# Fitting a minibinder to a DUF4333 domain

A water-shy valine sits on a strand of the DUF4333 domain-containing protein from Thermocrispum, with two negatively charged aspartates close by. This mixed surface is the target for a 78-residue minibinder. All structures and outcomes here are computed: plausible predictions that no experiment has checked.

Target: MIGRVAVTWLVALALTGCDSGSERVIQPDELARGVSAALDRAGKPHDDVQCPESVRAQIAESVTCTMVVGDERFEVTVVIRDVQGDQATYDVDVALEPLP

Starting binder: SREFRRRVEEAVKEILRREFPGYEPEVLEFRPDPRSNWVFLNVRLRRPGEPILDVKAAARILNFTGDELILDLYYRVQ

In silico complex, binder last:
Amino acid sequence: MIGRVAVTWLVALALTGCDSGSERVIQPDELARGVSAALDRAGKPHDDVQCPESVRAQIAESVTCTMVVGDERFEVTVVIRDVQGDQATYDVDVALEPLP
Amino acid sequence: SREFRRRVEEAVKEILRREFPGYEPEVLEFRPDPRSNWVFLNVRLRRPGEPILDVKAAARILNFTGDELILDLYYRVQ
């Protein structure tokens, strides 16, 4: 038996041949600022956000950043949820356990 | 777990069948993120007489209990 499935947000980019019109790449410093803002909206106090890699501004792309809180560092999974023009919306999830 | 994978794959395929009528989905990659409740998938959609569509998807698992699975799905055609 398949359990109940609820879809809260369904964002689809159904464009055949859209690869030729690929969106920009979000550079690490811009990404860190965006992730920091997303963490603030999620009520996650932090001292710094560090993103070592860029990410394509396309739905379902992901990257790992680090949230710094005092002497602890937490991995943050960042997923591009939506892209409207040159604006990307991020979902952020902070790992339960800090890095060693 | 095998049951977690099976249930998430079936849910994602059902959603994609609705979004792409007449296409049959096949999950090519299933990659749970060890740090979060996200699962990343690559799904191939086939319909006779039509070009193949490859879909990149991210599923956020909001609840996974006994007979309930609740997720948000974000996806794009590549």

Initially, the binder's W38 and F40 cover that valine, target V79, while its R60 pairs with target D91 and D93. Each mutant is built on and compared with the reference, the best design so far. Residues belong to the binder unless labelled as the target's.

1. R18E+D33K+I70R+Y75F is expected to help. Loop residue D33 hydrogen-bonded to target T77; the longer, positive K33 packs there, hydrogen-bonds to target T64 and forms a salt bridge with target E75. Position 18 makes no steady contact, while 70 and 75 give up their packing on target A6 and L10. The charge pairing is attractive, but no single change can take credit. This becomes the reference.

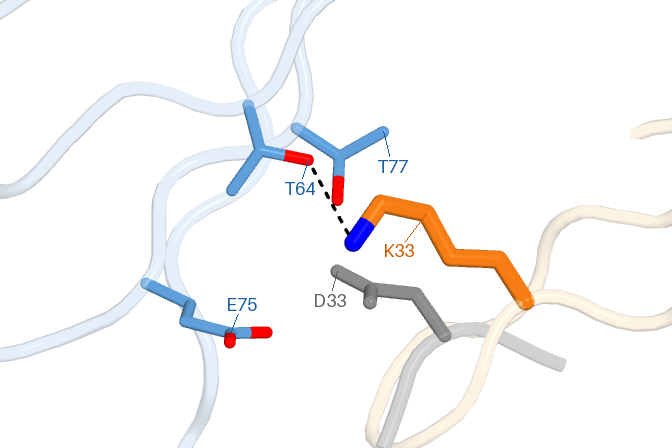
D33K beside target T64, E75 and T77, with the old side chain gray, the new one orange and the target's residues blue. Here and below, any dashes link polar atoms that lie close in one sampled model; some don't hold up in repeat predictions, and the text doesn't count them.

2. R35H+N37V+Y74W+R76Q is far inferior by the score. Salt bridges disappear between loop position 35 and target E75, and between strand position 76 and target E61. W74 adds packing on target I59, which probably cannot make up for the lost charge pairs.

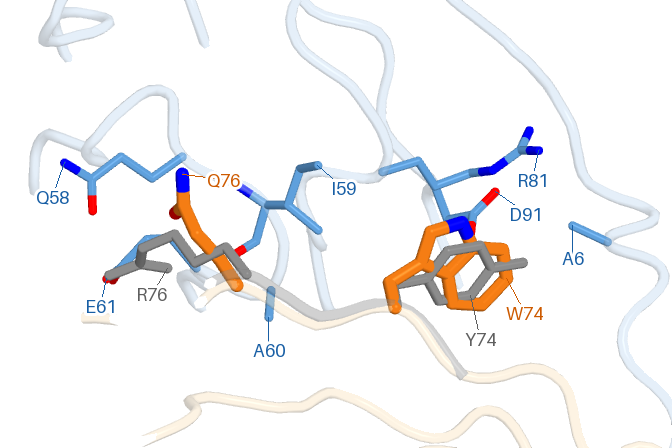
R76Q and Y74W near target Q58, I59, E61 and R81.

3. P34G leaves predicted affinity about the same. Proline and glycine both merely graze target E75. As the binder shifts, K33 loses contacts and R35 gains some, perhaps an even trade. The reference stays.

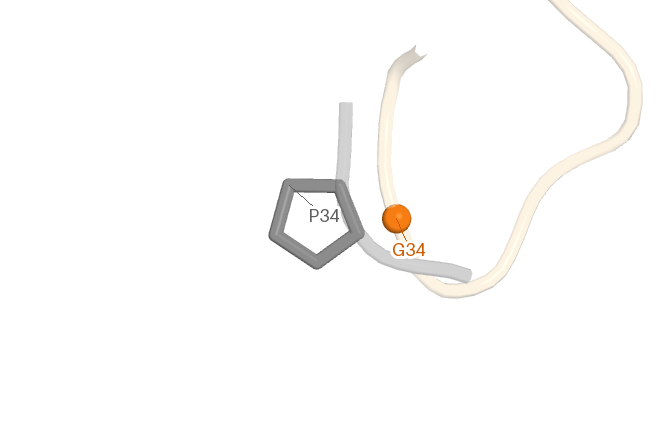
P34G, with no target residue near enough to draw.

4. F40Y is predicted to destabilize the complex severely. On the second strand, F40 lay against target S62 and V79. Tyrosine hydrogen-bonds to the serine but leaves the valine, and K33 loses its salt bridge. Accommodating one hydroxyl seems to cost valuable nonpolar packing.

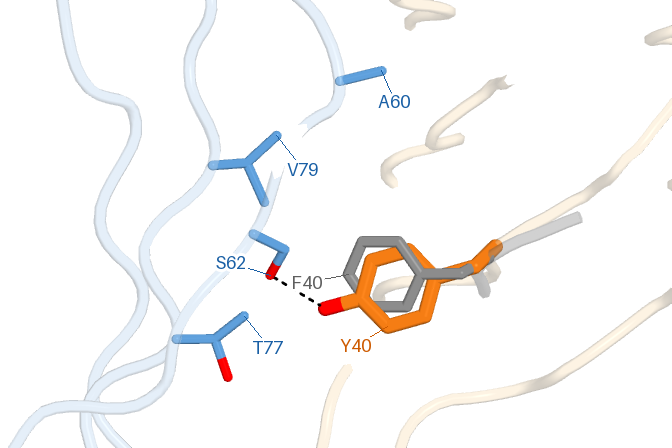
F40Y with target A60, S62, T77 and V79.

5. With R35D+N37K+Y74D+R76E, predicted affinity is much lower. No reliable binding arrangement emerges. Acids replace the arginines that paired with target E75 and E61, so repulsion is a likely contributor.

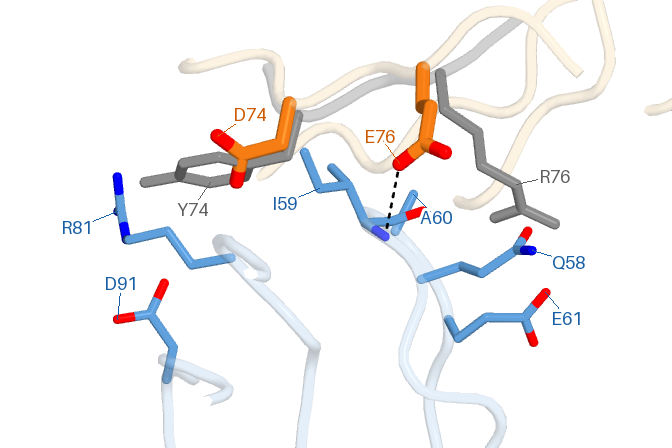
R76E and Y74D near target Q58, E61, R81 and D91.

6. S36E is expected to hurt badly. The small loop serine only brushed the target. Glutamate brings negative charge close to target E75, and R35's salt bridge to that residue breaks, suggesting this acidic patch resists another acid.

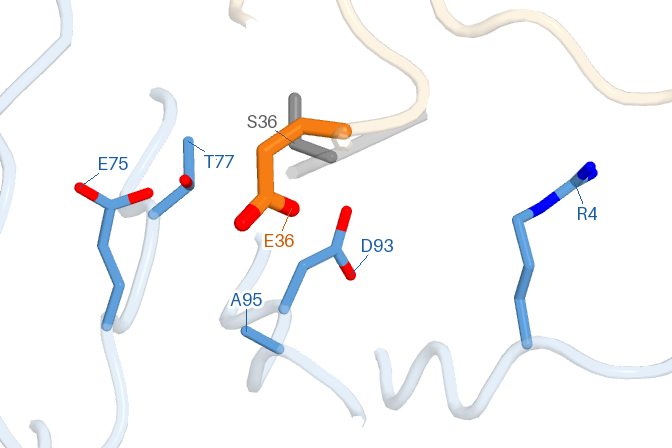
S36E among target R4, E75, T77 and D93.

7. For S36R+K56E+A57K+F75N, the predicted effect is strongly negative. The binder's placement becomes too uncertain to read contacts. K56 had rested on target E61, where a glutamate could be repelled, though the other changes may matter as much.

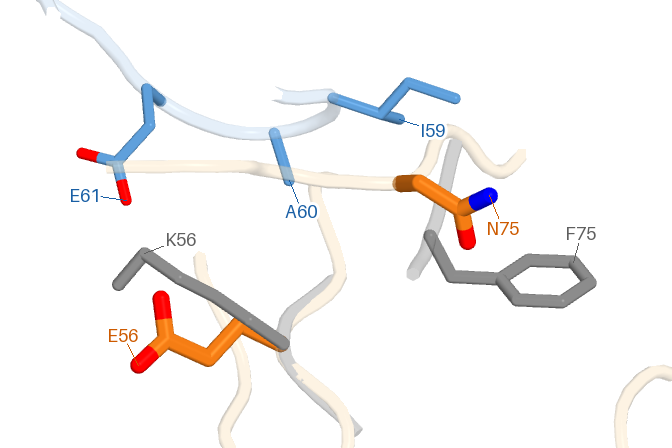
F75N and K56E overlaid on the reference pose, near target I59, A60 and E61.

8. W38V+K56Q+R60Q+Y74D is predicted to destabilize the complex greatly. No dependable pose is found. Valine is much smaller than the ring that covered target T77, V79 and D91, and glutamine lacks R60's charge for pairing with target D91 and D93. Both losses plausibly contribute.

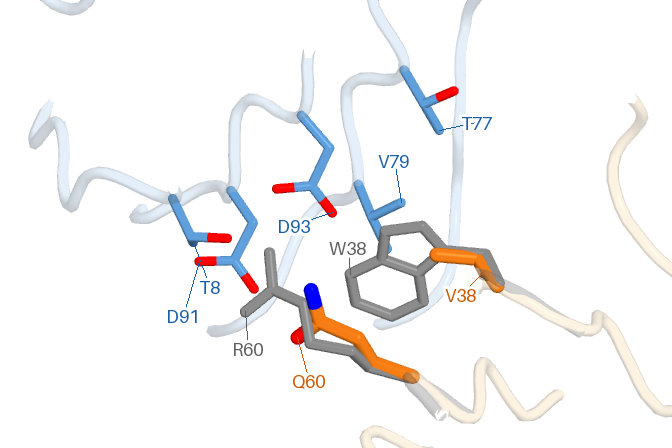
W38V and R60Q overlaid on the reference pose, near target V79, D91 and D93.

9. K33L+R60T+Y74E+R76F scores as far inferior. The binder has no convincing placement. Positive partners for target E75, D91, D93 and E61 vanish together, probably leaving it poorly matched to these acids.

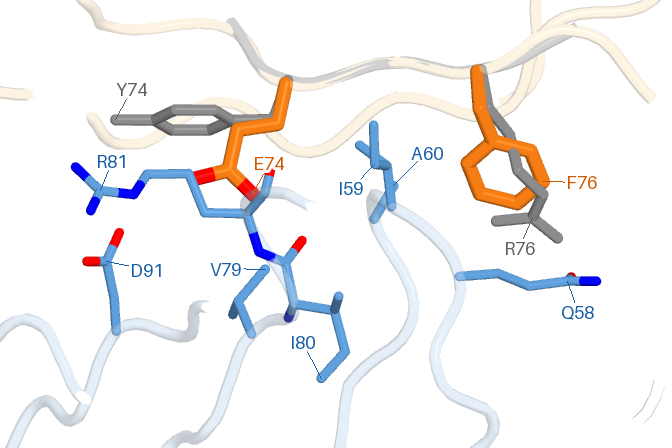
R76F and Y74E overlaid on the reference pose, near target Q58, I59, R81 and D91.

10. W38F is predicted to stabilize the complex. Phenylalanine keeps the packing on target T77, V79 and D91, and rests against target D93 where tryptophan donated a hydrogen bond. The binder shifts: K33 loses its salt bridge, but S36 now hydrogen-bonds to target T77 and D93, and N37's backbone also bonds to that aspartate. The smaller ring may let the loop settle closer. This is the new reference.

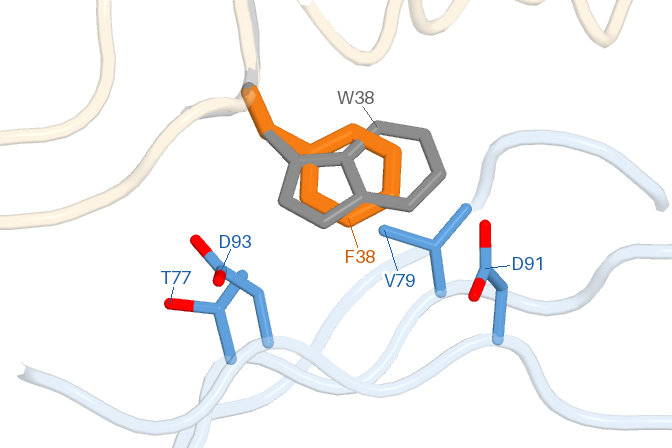
W38F with target T77, V79, D91 and D93, the old binder overlaid on the new pose.

11. Predicted affinity is far lower for E14F+S36H+L73E+F75L. H36 keeps serine's hydrogen-bond partners and reaches further, to target E75, V94 and A95. However, F38 loses target T77, and position 75 stops packing on target V11. Extra contacts in one place need not improve the whole interface.

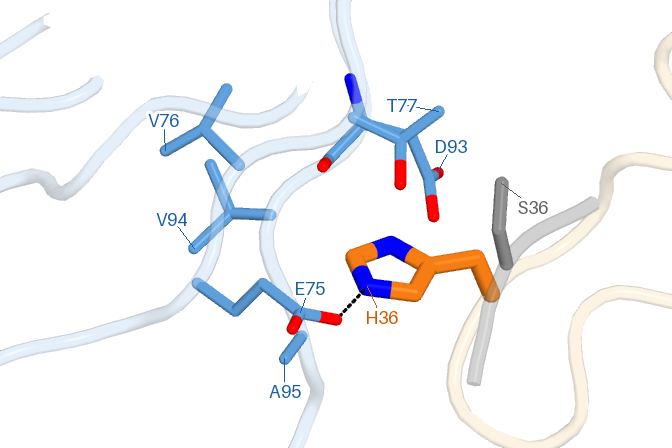
S36H beside target E75, T77, D93, V94 and A95.

12. The predicted effect of L69M is neutral. On the fourth strand, leucine hardly reached target V5, and methionine makes no lasting contact, so little seems to be at stake. The reference is kept.

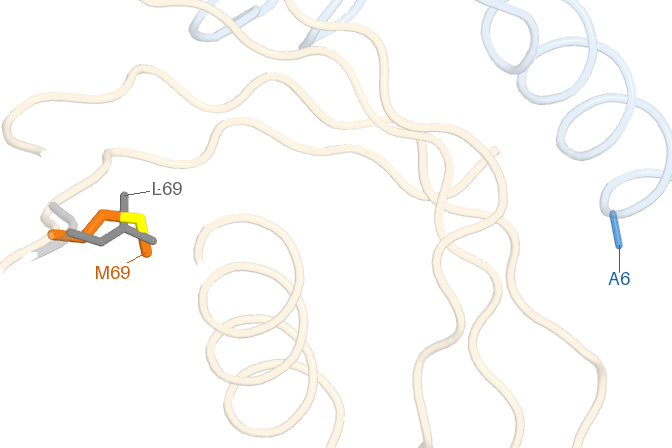
L69M near target A6.

13. A11E+K33E+A57L+A58M is expected to hurt greatly. The binder docks differently, with position 58 moving from target A60 to target T77 and D93, and position 33 losing its hydrogen bond to target T64. Added bulk on the third strand or the charge reversal could be responsible.

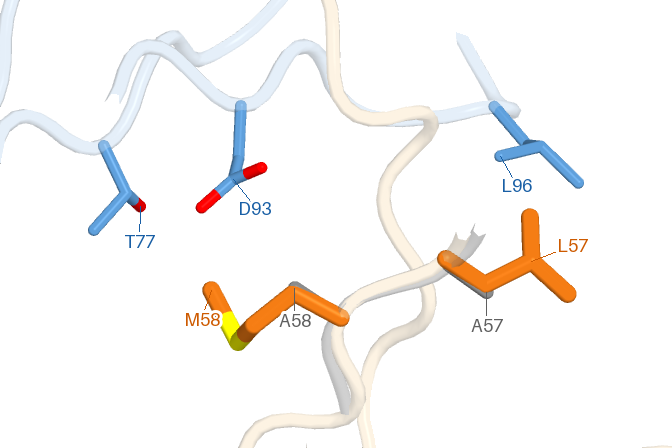
A58M and A57L with target T77, D93 and L96, the old binder overlaid on the new pose.

14. A58R is inferior by the score. Alanine sat against target A60. Arginine adds a hydrogen bond to that residue's backbone and reaches target V79, but F40 loses the valine and R76 no longer packs on target E61. The long side chain appears to displace useful neighbours.

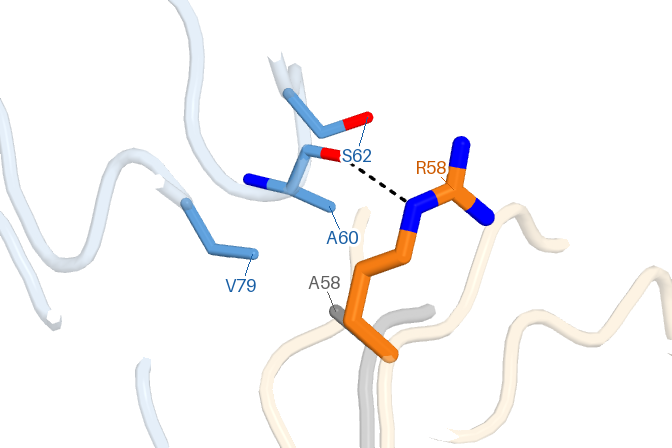
A58R with target A60, S62 and V79.

15. F38M+D67L+R70Y+Y74F has a large negative predicted effect. M38 covers target T77 and V79 but misses both aspartates, and F74 lacks the hydroxyl that bonded to target D91. R60 also loses its salt bridge to target D93. A weakened hold on the acid pair may explain the drop.

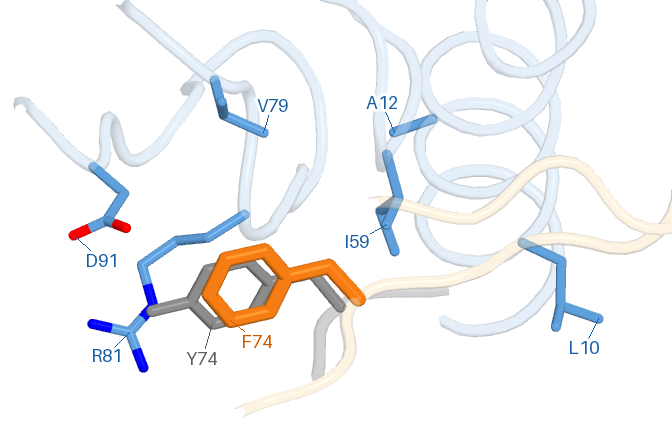
Y74F near target V79, R81 and D91.

16. R35Q+F38Q+A57L+R76Q is predicted to destabilize the complex sharply. Its pose cannot be assigned with confidence. Neutral, polar glutamines replace the central ring and the arginines paired with target E75 and E61, presumably sacrificing both packing and charge attraction.

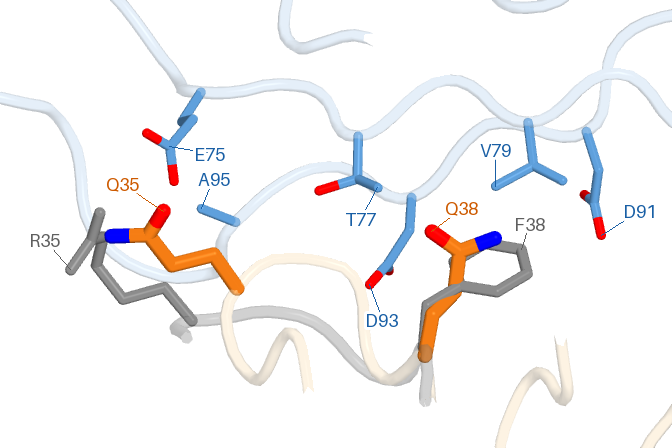
R35Q and F38Q overlaid on the reference pose, near target E75, T77, V79 and D93.

17. With A58W, predicted affinity is lower. Tryptophan spreads beyond target A60 to target I59, V79, R81 and D91, hydrogen-bonding to the last. Meanwhile, Y74 loses its own bond to that aspartate and R60 stops packing on it. As with arginine, bulk here seems to compete with established contacts.

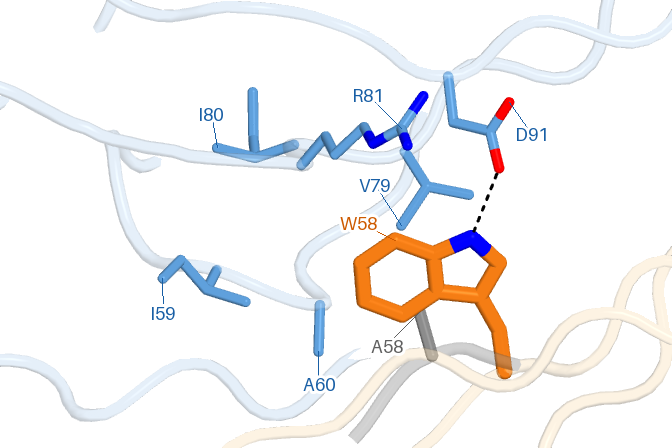
A58W among target I59, A60, V79, R81 and D91.

18. R70G is expected to hurt severely. No trustworthy pose remains, although R70 had no steady target contact, so contacts do not explain the result. Glycine is flexible and poorly suited to strands, and may weaken the binder's own sheet.

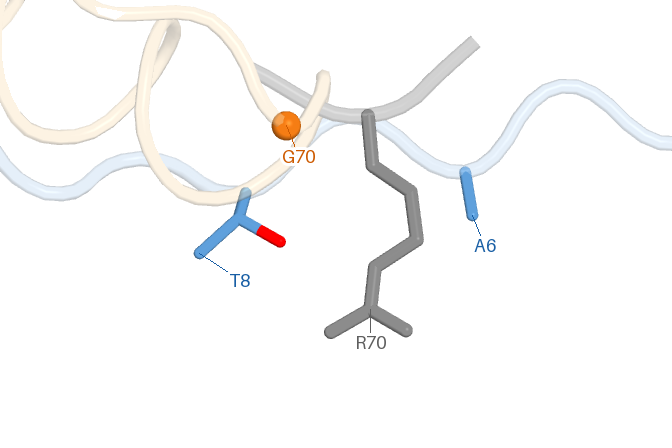
R70G overlaid on the reference pose, near target A6 and T8.

The best design is mutant 10, carrying R18E+D33K+W38F+I70R+Y75F. It is far superior to the start by the score, and its interface is predicted with confidence.

Final binder: SREFRRRVEEAVKEILREEFPGYEPEVLEFRPKPRSNFVFLNVRLRRPGEPILDVKAAARILNFTGDELRLDLYFRVQ

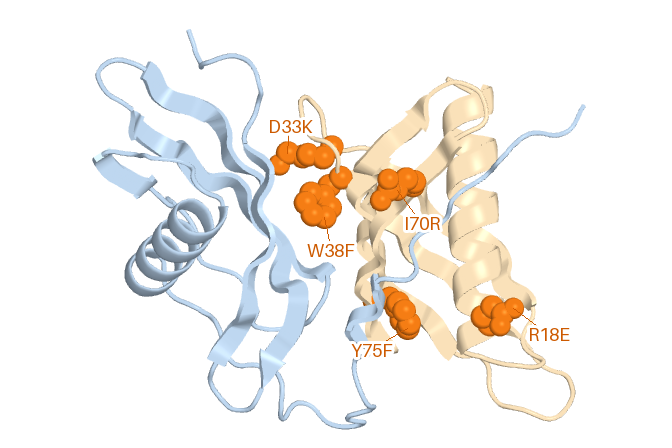
The final complex, target pale blue and binder pale orange, with side chains that differ from the start as orange spheres.

For this target, the predictions favor an aromatic centre surrounded by positive and polar groups. Phenylalanines at binder positions 38 and 40 cover target V79, beside a small alanine at 58. Around them, R60 pairs with target D91 and D93, R35 with target E75, and R76 with target E61. S36 hydrogen-bonds to target T77 and D93, Y74 to target D91, and K33 to target T64, while F75 packs on target V11. The case for keeping the three arginines, Y74, K33 and F75 is less direct, since they changed only in combinations.

The predictions argue against an acid at 36, a hydroxyl on the ring at 40, bulk at 58 and glycine at 70, and against buying new contacts at the expense of existing ones.